A tyrosine on a loop of the target, an esterase from an unclassified Sulfurospirillum, stands out at this site, offering both an aromatic ring and a hydrogen-bonding hydroxyl to a 68-residue minibinder. Every structure and binding verdict here comes from computation rather than experiment.

Target sequence: MIIYIHGFGGSGEGYKAKAFRNYFQSHNISFLAPSLSYIPELAINTLEELIANFKDVKFIGSSLGGYYALYLARKFCTKAIVINPGLYPYERLKSALGYYACNFYDESHFEWKKEHLEMLKLFDCHQVSNQTLFLLQKGDELLDYQDVYKKFQNPQILLEEGGSHSYEGIESKFELIKSFLFD

Starting binder: MKKHLNQLAKVMRKYLASIGLFVDFDAEDTLMVYKKMTPEQKKQLKKIVRKYDKENGLNGEVYKLLNQ

Modelled complex:
């Protein structure tokens, strides 16, 4: 079972989630991409409820979803693929305080509050193992790929020149991802 | 065309971040996001994309995506 975790203001209906779903379903691998609350504790509670109801859950997380995947993979001792993660969301999302954000996938609006920012600190992961593989593109225009090297000792990384925050060409990594999660 | 869509997505993510909208979306969803932006956001983005096209010698190819 794979759970895909989208980033801040994202959706389980985004392009990457759909592409992963099609690939893994074609290989008879169960795949879920829940559309999560913007509220960190609610998002984590939803993910943990899913984990409790499925066997051998593995994670693929992007951006903020990568941050959540790191926490959950460590807590539940399972494998994770972490794509262009945000590792310091409690610092980066401070500048969203006082704004009404929009989820463009469902057209909802939400207020990003200081209490939500503090919730993120509850899920901060400071250690990784060889059960986690980071997929990073140096061309990420929002996040510095070097943060992975700075935060973790001996992280397992596939690093590419160029690219973007959304990770250009993710489909070319599908076989690698499957092998890593299920070898 | 996919190259220009990726370029538009990067410009758009940077703009949205500059106004406090730190939203995750895939490059393939860029035009859906654009269509749901406010008129003022669209106006500001168009200015930024025109400048990006000029500075990178792209003959308006990225800007054209906003009218497709």

That tyrosine is Y105. At the start, the binder's loop from L21 to D29 runs past it and also reaches target Y15 and K16. Binder helix 1 faces target E141, while helix 2 covers target F104 and E107.

First comes the D29L mutant, and the predicted verdict is a severely impaired binder. Binder D29 hydrogen-bonds to the backbone of target Y15 and to Y105, against which it also rests. Leucine's side chain can make neither bond, a likely cause, although the mutant cannot be placed reliably on the target.

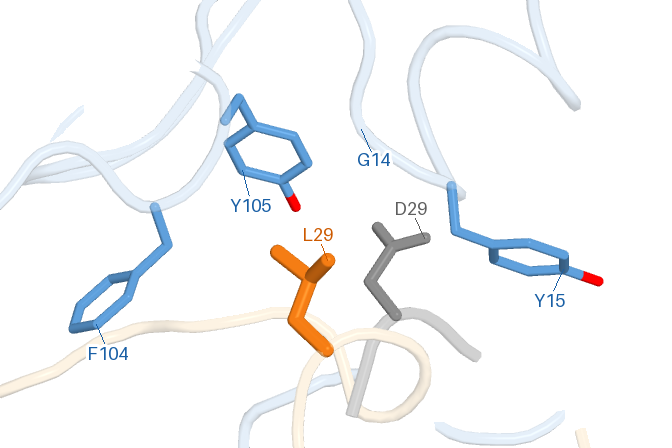
D29L beside target G14, Y15, F104 and Y105, with the old side chain gray, the new one orange and target residues blue. In every panel, a dashed line is a polar contact in that particular model; only those that persist from model to model count as bonds in the text.

The thing to know about K10M, in helix 1, is that it weakens the modelled interaction. The lysine hydrogen-bonds to the backbones of target G139 and G163 and lies against E141 and S164. Methionine keeps only the E141 contact, and new bonds from binder N6 and A27 to target E168 and S166 apparently cannot replace the amino group.

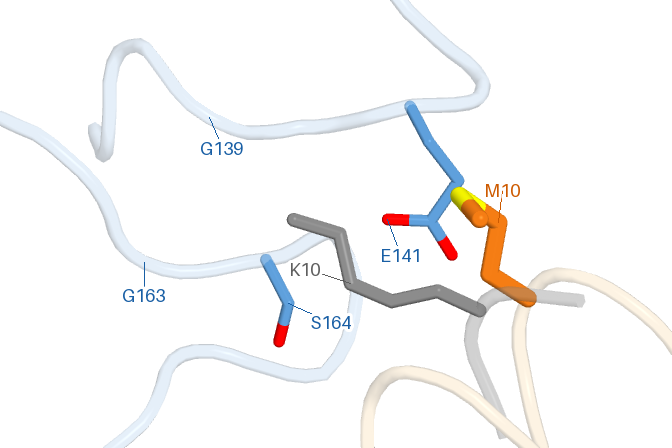
K10M with target G139, E141, G163 and S164.

Basically, K10L pushes predicted binding sharply downward. Leucine makes the same trades as methionine, but binder R13 also loses contact with target H165, and binder K14 with target E141. A branched side chain may unsettle its neighbours on top of forfeiting lysine's bonds.

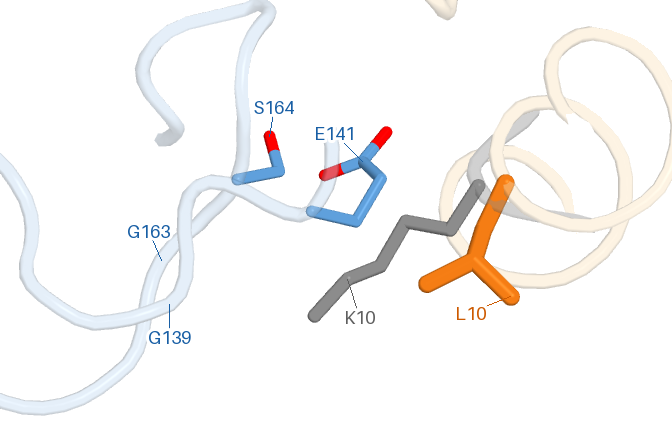
K10L with target G139, E141, G163 and S164.

Once D24Q and E28T are both in its loop, the binder is expected to hold far more loosely. Binder D24 hydrogen-bonds to the backbones of target G7 and F8, and binder E28 leans on target Y15. No dependable bound structure emerges, and the damage cannot be assigned to either mutation.

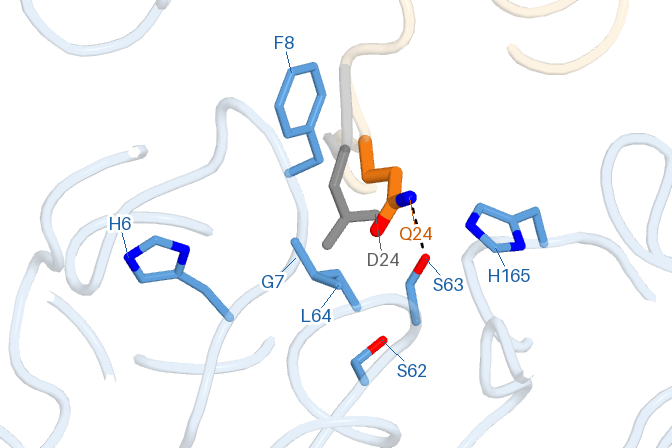
D24Q among target residues including G7, F8, S63 and H165.

For I19L, in helix 1, the computed verdict is an equivalent binder. Both side chains merely graze target Y99, so their branching seems to matter little. The starting design remains the current lead.

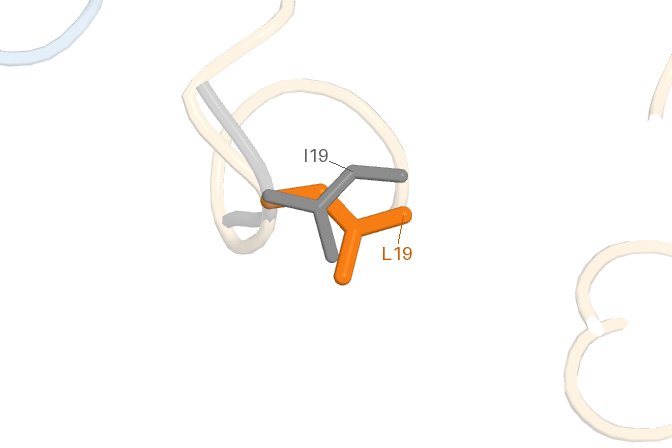
I19L, with no target residue near enough to draw.

The point about K36Y, in helix 2, is that it weakens the predicted interaction. The lysine forms a salt bridge with target E107 and hydrogen-bonds to the backbone of F104. Tyrosine touches both and hydrogen-bonds to E107, but gives up the charge pair and the backbone bond, probably the main cost. Binder F25 and M37 also slip off target Y105 and F104, respectively.

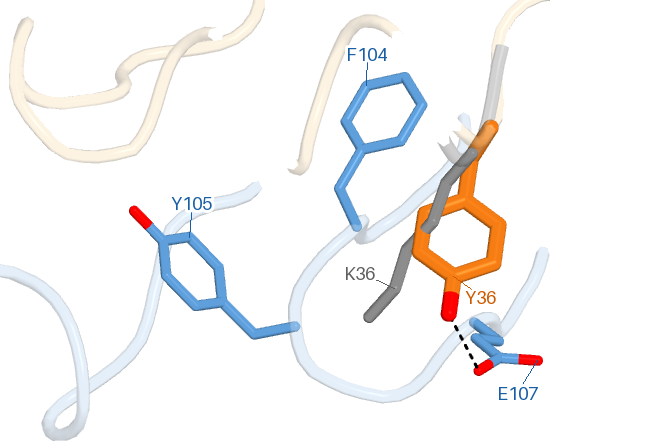
K36Y with target F104, Y105 and E107.

In short, D29S moves modelled binding downward. Serine only brushes target Y105, both of aspartate's hydrogen bonds vanish, and binder F25 leaves Y105. Polarity seems insufficient here without the carboxylate's reach.

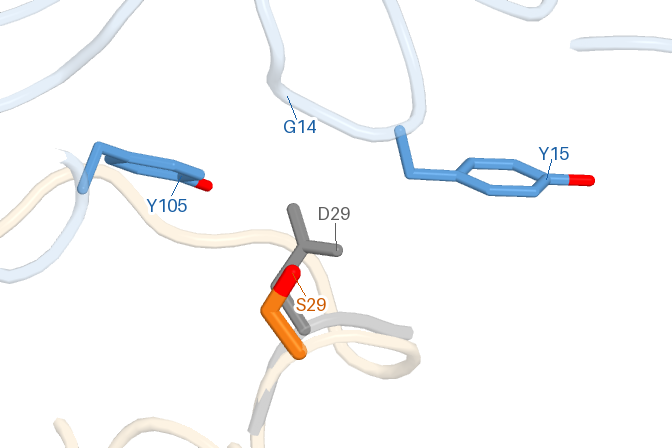
D29S with target G14, Y15 and Y105.

With K36R in place, the binder is predicted to hold more tightly, and this mutant becomes the current lead. Arginine keeps lysine's contacts with target F104 and E107, salt bridge included, and adds a hydrogen bond to the Y105 backbone. Its broad guanidinium group plausibly serves more acceptors while retaining the charge that tyrosine lacks. Binder R13 also settles against target S166.

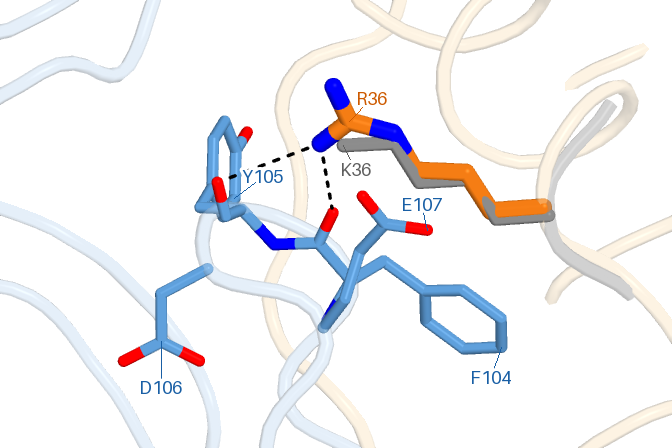
K36R with target F104, Y105, D106 and E107.

For Y34F with K47A, the verdict is equivalent predicted binding, and neither is kept. These positions, in helices 2 and 3, have no lasting contact with the target before or after. Small shifts elsewhere, such as binder V23 meeting target G9, bring no evident benefit.

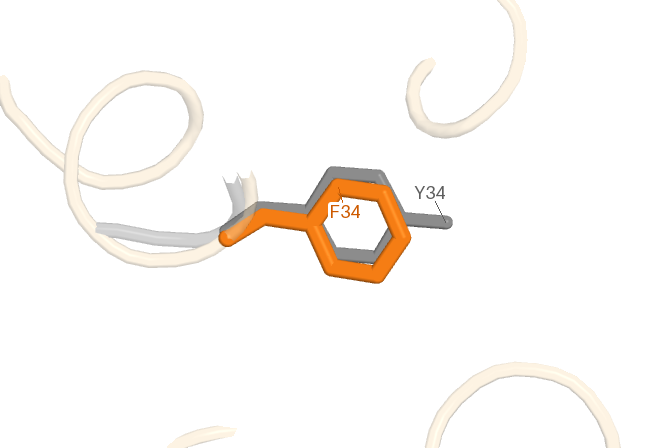
Y34F, with no target residue within drawing range.

The thing to know about D26W is that it greatly weakens the computed interaction. In the current lead, this loop aspartate hydrogen-bonds to the backbones of target Y15 and K16, pairs with K16's charge, and bonds through its own backbone to Y105. Tryptophan lies against target K16, S62 and S166 with none of those bonds, suggesting that bulk is no substitute for a well-placed acid.

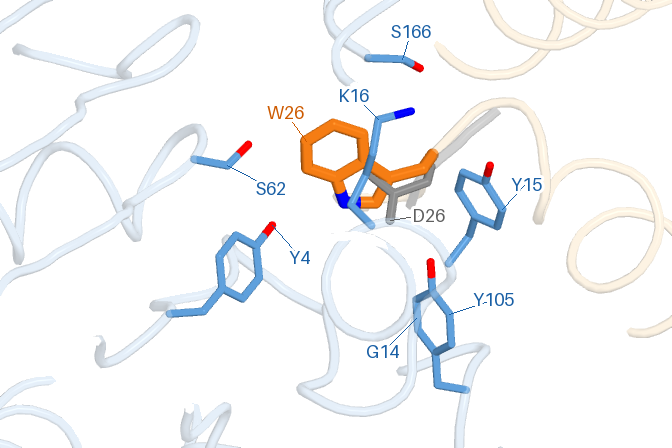
D26W among target residues including Y15, K16, S62 and S166.

Basically, F22L and D26E together push expected binding downward. In the binder's loop, leucine keeps phenylalanine's contacts with target R92 and L93 but loses S95. Glutamate retains the salt bridge to target K16 but drops the bonds to the Y15 and K16 backbones, and binder D24 loses its bond to target G7. This mutant alone cannot apportion the blame.

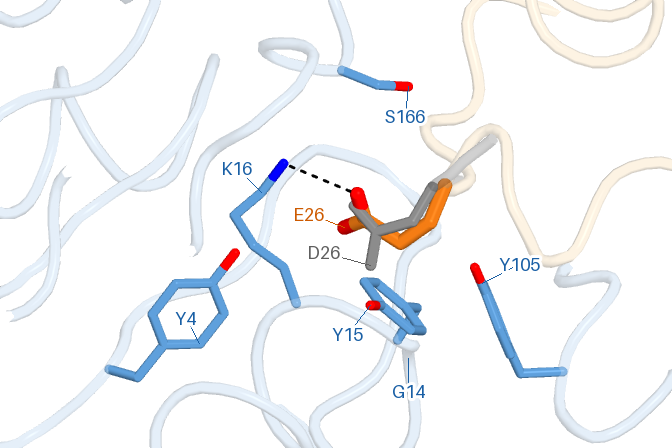
D26E with target G14, Y15, K16 and Y105.

Once it carries E28V, the binder is modelled as holding more loosely. Valine still rests on target Y15 and removes a negative charge near target E171, which might seem helpful. However, the backbone of binder D26 loses its bond to target Y105, so the branched residue may distort the loop.

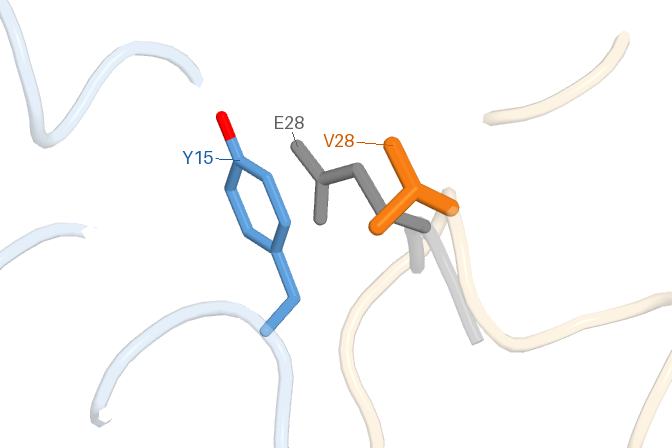
E28V beside target Y15.

For D26E alone, the predicted verdict is an impaired binder. Glutamate keeps the salt bridge with target K16 and still bonds to Y105 and the Y15 backbone, but loses the bond to the K16 backbone. With the charge unchanged, the extra length is the likely problem.

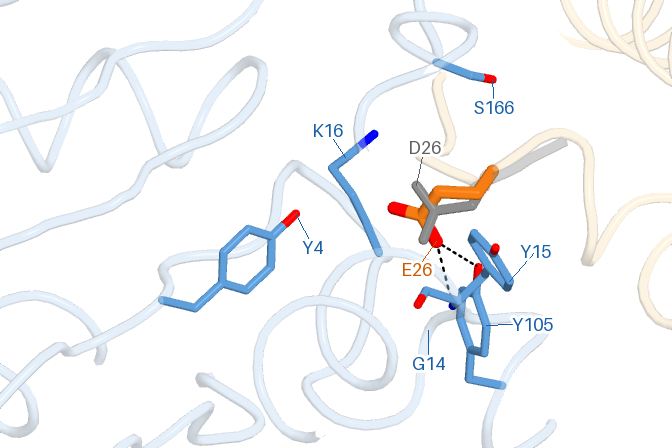
D26E alone, near target Y15, K16, Y105 and S166.

What matters about D29Q is that it weakens the modelled interaction. Glutamine still hydrogen-bonds to target Y105 and now touches G14, but misses the Y15 backbone. Binder F25 and D26 also lose their Y105 contacts. Taken with leucine and serine, this suggests that a short carboxylate best bridges the two target residues.

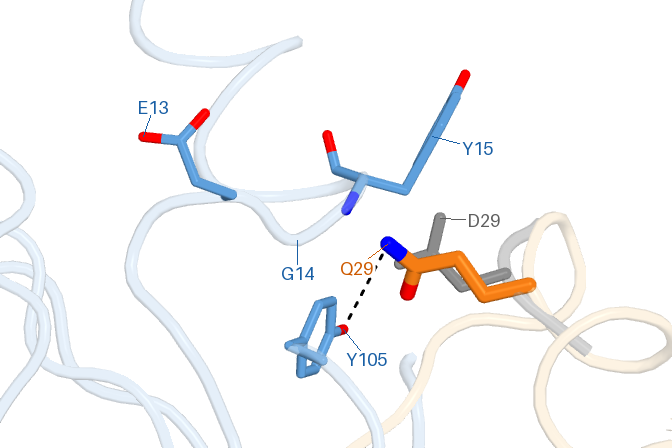
D29Q with target E13, G14, Y15 and Y105.

Put simply, F22P pushes predicted binding upward, and it joins K36R in the current lead. Phenylalanine lies on target R92, L93 and S95, whereas proline sits against F8, G9 and C102. The loop adjusts: binder V23 trades target F104 for L142, and backbone bonds from binder D24 and D26 to target F8 and Y105 lapse. The compact, rigid ring may fit or preshape the loop well enough to outweigh those losses.

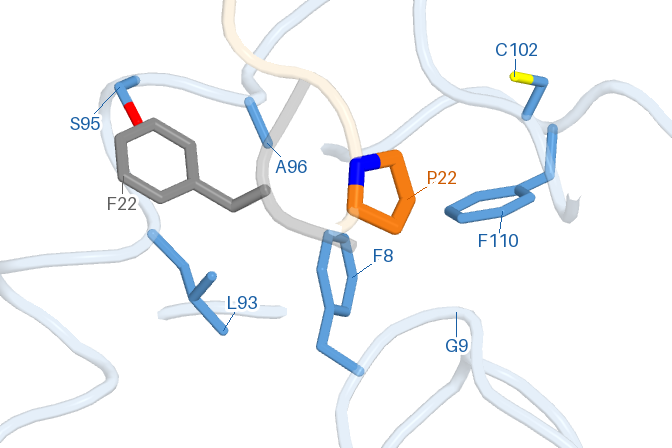
F22P among target residues including F8, G9, L93, S95 and C102.

Once H4R and L21Q are added, the binder is expected to hold more tightly, and both are carried forward. Position 4, in helix 1, has no consistent target contact either way. In the loop, glutamine keeps leucine's contact with target A101 and adds hydrogen bonds to the Y100 and C102 backbones. Binder P22 shifts from target G9 and C102 to L93 and A96, staying on F8. The new bonds are a plausible explanation, but neither mutation is tested alone.

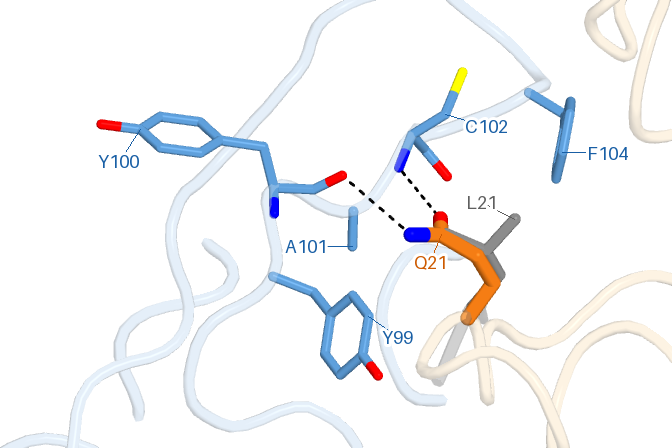
L21Q with target Y99, Y100, A101, C102 and F104.

The best design overall combines H4R, L21Q, F22P and K36R. It is predicted to bind far better than the start, with a confidently modelled interface.

Final binder: MKKRLNQLAKVMRKYLASIGQPVDFDAEDTLMVYKRMTPEQKKQLKKIVRKYDKENGLNGEVYKLLNQ

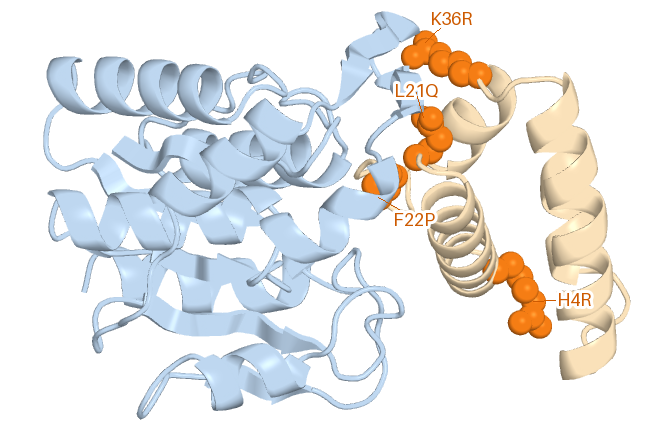
The whole final complex, with the target pale blue, the binder pale orange and side chains that differ from the start as orange spheres.

The predictions favor a binder that hydrogen-bonds to this target's exposed backbone with side chains of the right length. In the binder's loop, that means aspartate at 26 for target Y15 and K16, and at 29 for target Y15 and Y105. On the helices, they favor lysine at 10 for target G139 and G163, and arginine at 36 for target F104, Y105 and E107.

Proline at binder position 22 suits the patch around target F8, and glutamate at 28 fares better than valine despite the nearby like charge. Binder Q21 and D24 are worth keeping, though their evidence comes from paired mutations. The salt bridge from binder R13 to target E141 is untested, as is the hydrophobic cover that binder F25, M32, V33 and M37 give target F104 and Y105. Changes tried at binder positions 19, 34 and 47 offer no predicted gain. The models argue against hydrophobic or aromatic replacements for the charged anchors, and against even conservative swaps at 26 and 29.